Engineer: The target is a DUF1488 family protein from Paraburkholderia tropica: MLFEWRSVGMQIRFSREAVRFSPGGILFDAWIDDVPLVCEISSEALIEHFGASPSRTGCLIAFNAHRTEIEVVAARTIPHRVASGHCNIFRRDFHAITRTPSGQR

The starting binder is a nanobody, numbered sequentially rather than by an antibody scheme: EVQLVESGGGLVQAGGSLRLFCAASGFTVSNSTMAWLRQAPGKRREWVALITSDGTITYAKSVKDRFTISRDNAKNTVSLQMNSLKPEDTAIYFCAKENTSGDRASLSWGQGTQVTVSS

The two are predicted to dock like this:
Amino acid sequence: MLFEWRSVGMQIRFSREAVRFSPGGILFDAWIDDVPLVCEISSEALIEHFGASPSRTGCLIAFNAHRTEIEVVAARTIPHRVASGHCNIFRRDFHAITRTPSGQR
Amino acid sequence: EVQLVESGGGLVQAGGSLRLFCAASGFTVSNSTMAWLRQAPGKRREWVALITSDGTITYAKSVKDRFTISRDNAKNTVSLQMNSLKPEDTAIYFCAKENTSGDRASLSWGQGTQVTVSS
């Protein structure tokens, strides 16, 4: 099923091109209404939440295996966390409690 | 061009065994990090087994001691021996290759092969 925010003025897209490694995790590119930004998912999130082998390659594999879920979480997180073209995604973002009005989602 | 073609899937009874194969072209398996992933219906994709170019092997906890990843450099293939199969192993299995260039990385994978384990 295609997930889309209810047209509240924000279209978030993610690059499916090659990612980059950072000291803290994996960097992947995104856009808000065609304005570029960089998302970074922490190695801790990949290892502890997604069960990655603790290596660059293990994290890459886990990232690609769970990319859709990571992008969903990133899309929810970007509007409230992006700063200077960068958005960090942490382990806690995959366990966040969401209070959704009845009939939504 | 990089191509990965998985085969060997099928229907097998619980407790049984099955061997999957991944035929690779456009690159050399022995020089690459290779992996198996799987996706069950309605579930998220999960990694299963990993073999690095230097021969280091790791497994997901759910399959450790039951599954064995190996490669045949002469045939340029990677295989997954699956023993003591359980209904929860039912999934589409994908072979994957790590691509690296500088500080960038990605995965390539094939279309997958269906494994169904009946109770």

Where does it sit?

Analyst: It covers a helical surface around the target's Thr57, Leu60, Ile61 and Asn64. CDR3 also reaches the target strand carrying Val19, Arg20 and Phe21, while the framework meets target Phe50, His66 and Glu69. The structures, and every verdict of tighter, weaker or unchanged binding, are computed rather than measured. Each variant is built on the best design so far, the reference.

Engineer: In CDR3, Asp103 rests against target Arg20. What does D103Y do?

Analyst: It is predicted to bind more weakly, with no reliable pose. Losing a negative charge beside the arginine may be the cost.

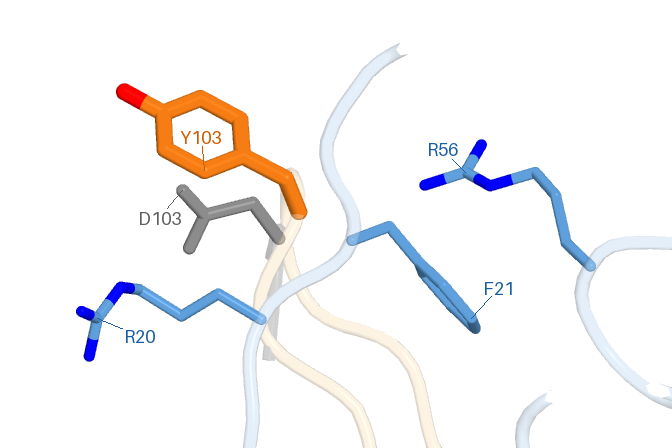
D103Y near target Arg20, Phe21 and Arg56, with the old side chain gray, the new one orange and target residues blue. In every panel, a dashed line is a polar contact in that particular model; some don't hold up in repeat predictions, and the text doesn't count them.

Engineer: And T58N with E98F? CDR2's Thr58 grazes target Ser53, while CDR3's Glu98 hydrogen-bonds to target Thr57 and touches Leu60.

Analyst: Predicted binding is far weaker, and the placement is uncertain. Phenylalanine cannot supply that hydrogen bond, though either mutation could be responsible.

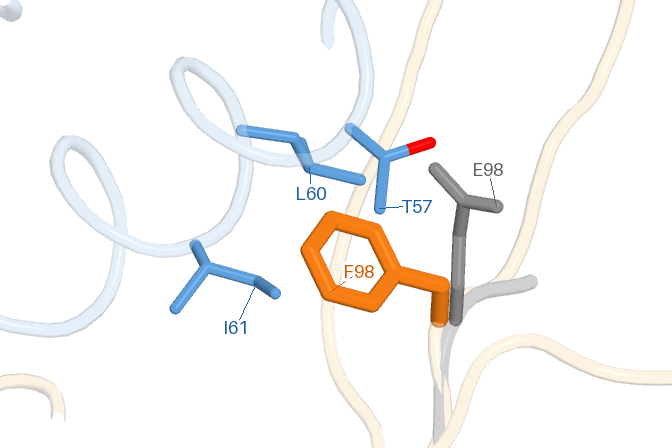
E98F, overlaid on the reference pose, with target Thr57, Leu60 and Ile61.

Engineer: Leu50 in CDR2 lies against target Ile61. What about L50I?

Analyst: This variant is predicted to bind far more tightly and becomes the reference. Ile50 meets the same Ile61, so the contacts do not explain the gain. Branching nearer the backbone may fit this hydrophobic spot better.

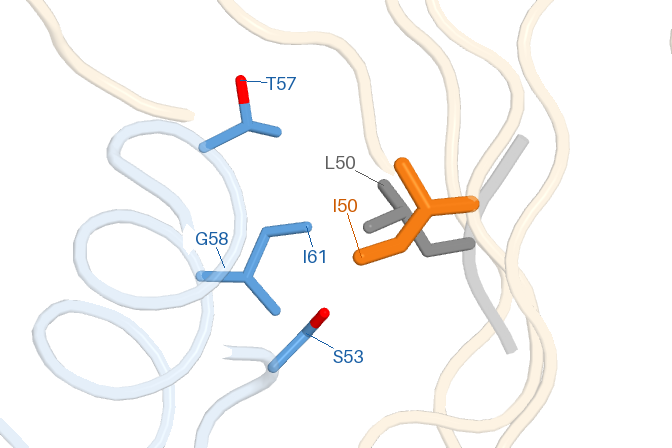
L50I with target Ser53, Thr57, Gly58 and Ile61.

Engineer: Take R104N with A105Y, in CDR3. Arg104 lies along target Ala18, Val19 and the like-charged Arg20, hydrogen-bonding to Ala18's backbone and forming a salt bridge with Asp29. Ala105 shares a backbone hydrogen bond with target Val19 and touches Phe21 and Leu60.

Analyst: The pair is predicted to bind more tightly, and both mutations carry forward. Asn104 keeps only packing against Ala18, while Tyr105 retains alanine's contacts. Its ring may cover Phe21 and Leu60 more fully, but this variant cannot separate the two effects.

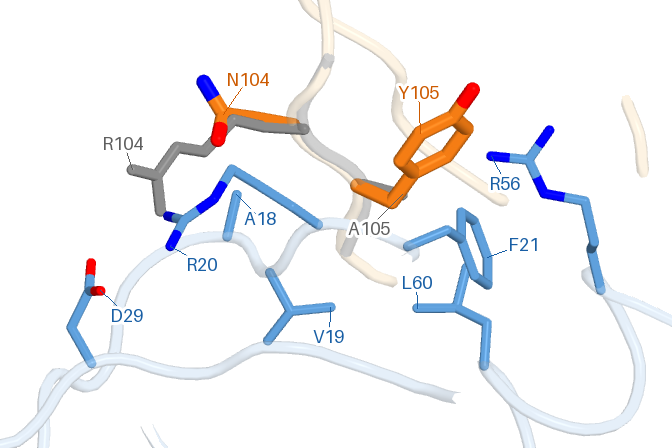
R104N and A105Y with target Ala18, Val19, Arg20, Phe21, Asp29 and Leu60.

Engineer: How about A35S with D103P? CDR1's Ala35 now only brushes target Ile61, as Asp103 does target Val19 and Arg20.

Analyst: Binding is predicted to be much weaker, and no dependable pose emerges. Proline may distort CDR3, or serine's hydroxyl may sit poorly beside the nonpolar Ile61.

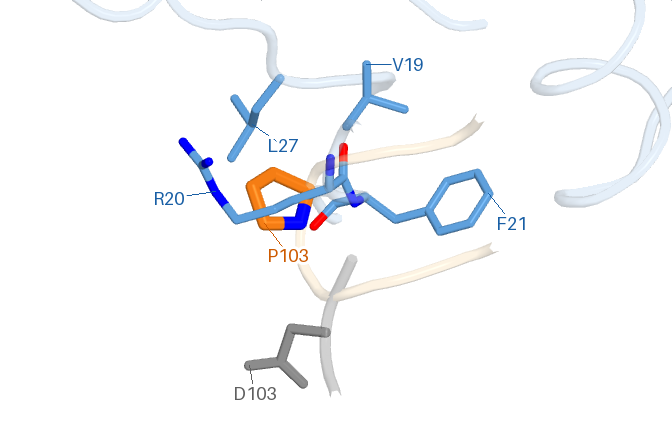
D103P, overlaid on the reference pose, with target Val19, Arg20, Phe21 and Leu27.

Engineer: What does Y105A do alone, taking the ring away from target Phe21 and Leu60?

Analyst: It is predicted to bind far more weakly. Ala105 still touches both and keeps the backbone bond to target Val19, and binder Glu98 gains packing against target Thr57. This isolates the tyrosine's value, which probably lies in burying more surface against the same neighbours.

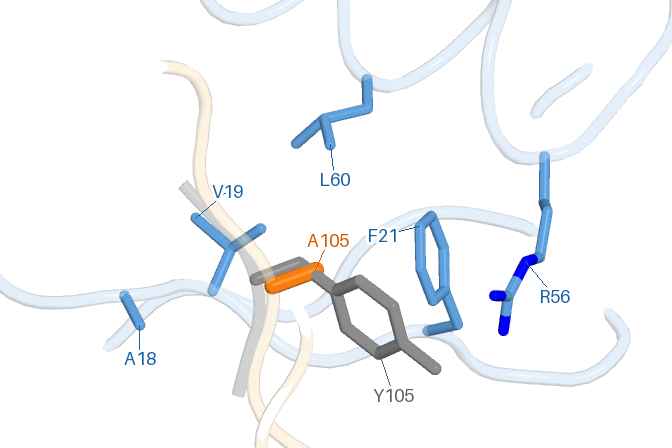
Y105A with target Ala18, Val19, Phe21, Arg56 and Leu60.

Engineer: Suppose Y105A comes with N104T, where the asparagine touches target Ala18.

Analyst: That variant is predicted to bind more weakly than the reference. Thr104 skims target Ala18, Val19 and Arg20, Ala105 keeps the same partners, and binder Asp103 gains a backbone hydrogen bond with target Phe21. That bond may partly offset the missing ring.

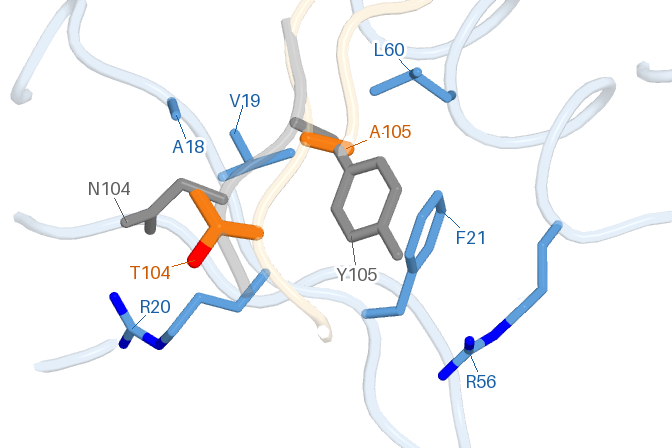
N104T and Y105A with target Ala18, Val19, Arg20, Phe21 and Leu60.

Engineer: And D103A with S106I? Asp103 lightly touches target Val19 and Arg20, and CDR3's Ser106 sits against target Ala18.

Analyst: Much weaker binding is predicted, without a trustworthy pose. Isoleucine may crowd Ala18, or the loop may miss aspartate's charge.

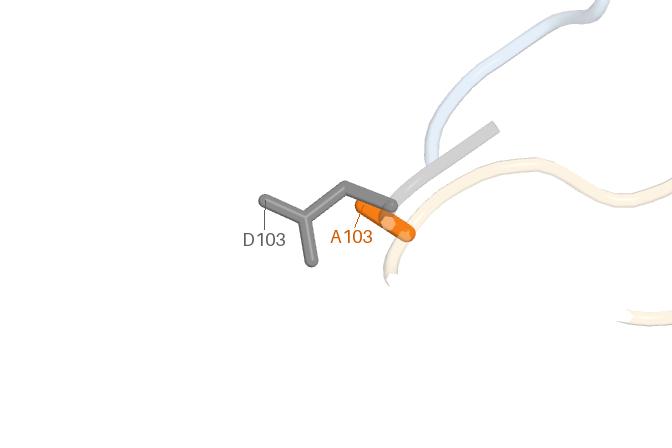
D103A, with no target residue near enough to be drawn.

Engineer: Consider I50Q with L107N. Ile50 touches target Ile61, and CDR3's Leu107 lies across target Leu60, Ile61 and Asn64.

Analyst: The variant is predicted to bind far more weakly, and its contacts are unresolved. Both mutations bring polar amides to a largely hydrophobic patch, where shedding water probably earns them little in return.

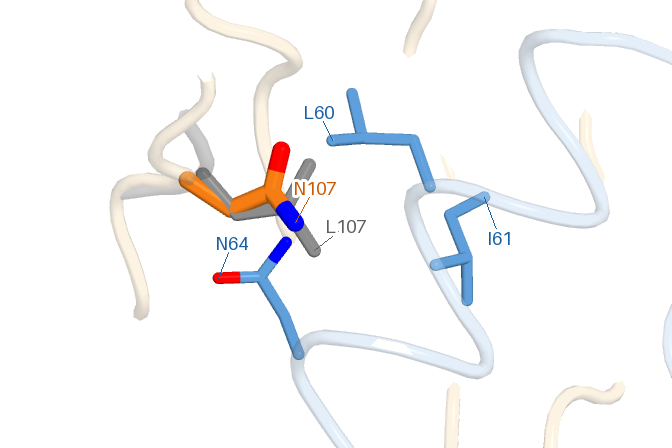
L107N, overlaid on the reference pose, with target Leu60, Ile61 and Asn64.

Engineer: What about L107H on that same patch, together with Y105V over target Phe21 and Leu60?

Analyst: Predicted binding weakens sharply, with no settled pose. Valine offers less surface than tyrosine, and histidine is more polar than leucine, so both could contribute.

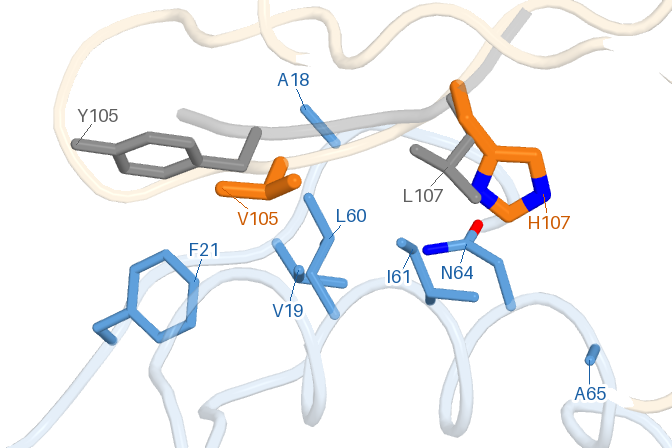
Y105V and L107H, overlaid on the reference pose, with target Val19, Phe21, Leu60, Ile61 and Asn64.

Engineer: And N104R with L107V? Asn104 touches target Ala18, and Leu107 meets target Leu60, Ile61 and Asn64.

Analyst: This combination is predicted to bind more tightly and is the new reference. Arg104 packs against target Ala18 and Arg20 despite the like charge, and Val107 keeps leucine's partners. Arginine's reach or valine's compact shape could account for the gain.

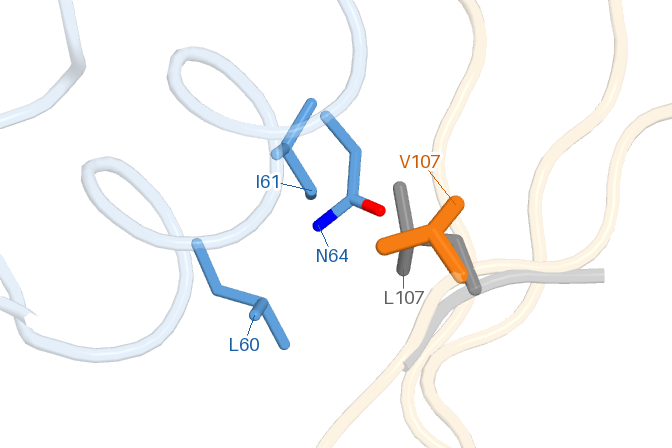
L107V with target Leu60, Ile61 and Asn64.

Engineer: What happens with I50L and Y105P? Ile50 meets target Ile61, while Tyr105 covers target Phe21 and Leu60 and bonds to Val19's backbone.

Analyst: The variant is predicted to bind far more weakly. Pro105 touches those same residues but loses the hydrogen bond, and Leu50 only grazes target Ser53, Gly58 and Ile61. Among other shifts, binder Trp47 loses its bond to target Gly51, while binder Thr58 and Trp109 gain bonds to target Ser53 and Asn64, respectively. Proline's missing backbone NH and leucine's looser fit are both plausible causes.

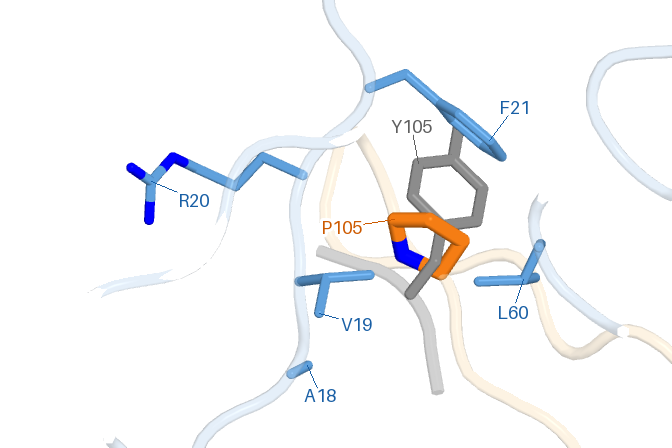
Y105P with target Ala18, Val19, Arg20, Phe21 and Leu60.

Engineer: How do T33P and V107L fare? CDR1's Thr33 rests on target Thr57, and Val107 on target Leu60, Ile61 and Asn64.

Analyst: Predicted binding is essentially unchanged, so the reference stays. Both positions keep their partners. Elsewhere, binder Glu98 gains a salt bridge to target Arg56, binder Arg44 loses one to target Glu69, and some packing shifts. These exchanges may cancel out.

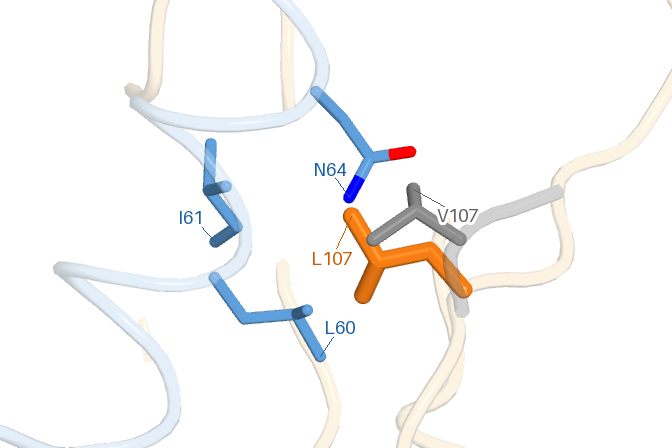
V107L with target Leu60, Ile61 and Asn64.

Engineer: And D103E with Y105V, where Asp103 touches target Arg20 and Tyr105 covers target Phe21 and Leu60?

Analyst: The prediction is weaker binding. Glu103 only brushes target Val19, Arg20 and Phe21. Val105 keeps the backbone bond and packs against target Val19, Phe21 and Leu60. The smaller side chain at 105 may bury less, and the longer acid may fit less well.

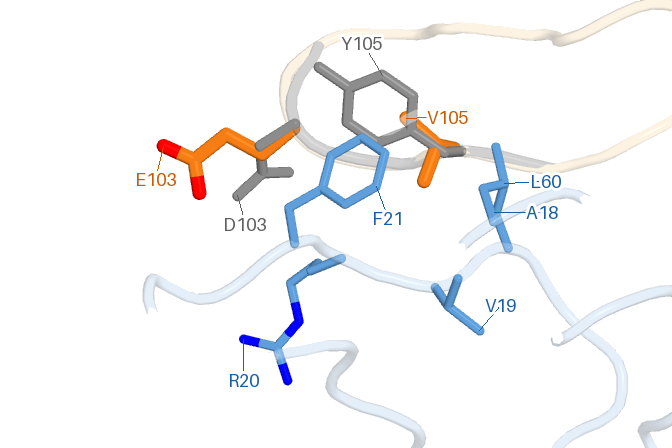
D103E and Y105V with target Ala18, Val19, Arg20, Phe21 and Leu60.

Engineer: What about E98Y with D103W? Glu98 hydrogen-bonds to target Thr57 and touches Leu60, and Asp103 adjoins target Arg20.

Analyst: This variant is predicted to bind much more weakly and cannot be placed reliably. Replacing both acids with bulky rings may cause crowding and remove favorable polar interactions.

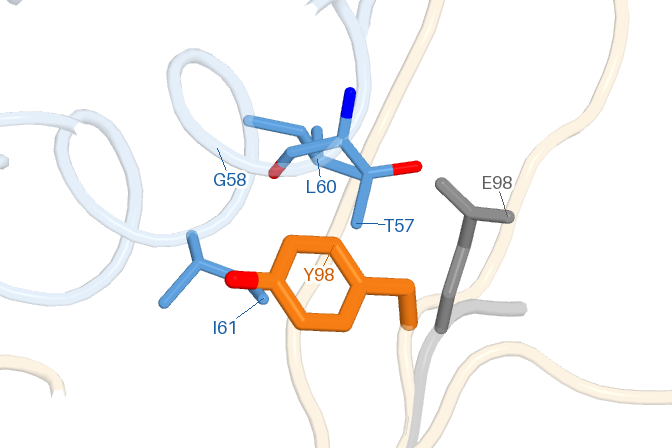
E98Y, overlaid on the reference pose, with target Thr57, Gly58, Leu60 and Ile61.

Engineer: And I50Q with E98D, changing the contact with target Ile61 and the hydrogen-bond partner of target Thr57?

Analyst: Far weaker binding is predicted, and the pose is uncertain. Aspartate keeps the charge but may fall short of Thr57, while glutamine probably suits Ile61 poorly. Neither effect is isolated.

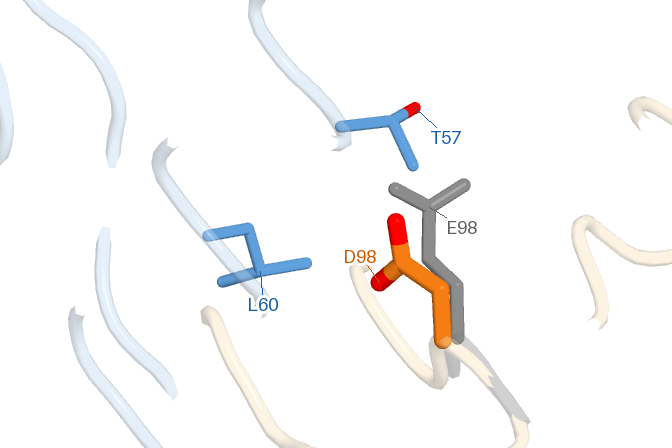
E98D, overlaid on the reference pose, with target Thr57 and Leu60.

Engineer: Which design comes out best overall?

Analyst: The one carrying L50I, A105Y and L107V, with arginine back at 104. It is predicted to bind far more tightly than the start, in a confidently modelled pose: EVQLVESGGGLVQAGGSLRLFCAASGFTVSNSTMAWLRQAPGKRREWVAIITSDGTITYAKSVKDRFTISRDNAKNTVSLQMNSLKPEDTAIYFCAKENTSGDRYSVSWGQGTQVTVSS

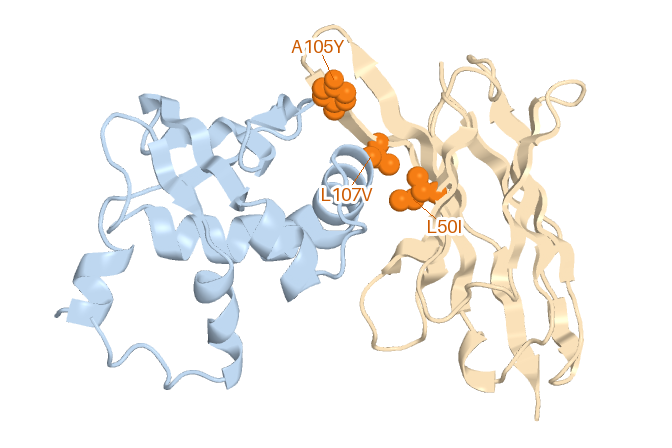
The whole final complex, with the target pale blue, the binder pale orange and side chains that differ from the start as orange spheres.

Engineer: So what does this target want from a binder?

Analyst: The predictions favor well-fitted nonpolar packing on target Phe21, Leu60 and Ile61. The clearest evidence supports binder Ile50 and Tyr105, the latter with its backbone bonded to target Val19. At binder position 107, valine or leucine appears suitable.

Around that core, the favored design keeps Glu98 bonded to target Thr57, Asp103 and Arg104 beside target Arg20, and a small Ser106 against target Ala18. Framework Arg44, Arg45, Trp47 and Trp109 add contacts, though no mutation tests them.

The predictions disfavor alanine at binder position 105 and tyrosine at 103. With less certainty, because the mutations come in pairs, they also argue against polar residues at 50 or 107, valine or proline at 105, other replacements for Asp103, and a shorter or aromatic side chain at 98.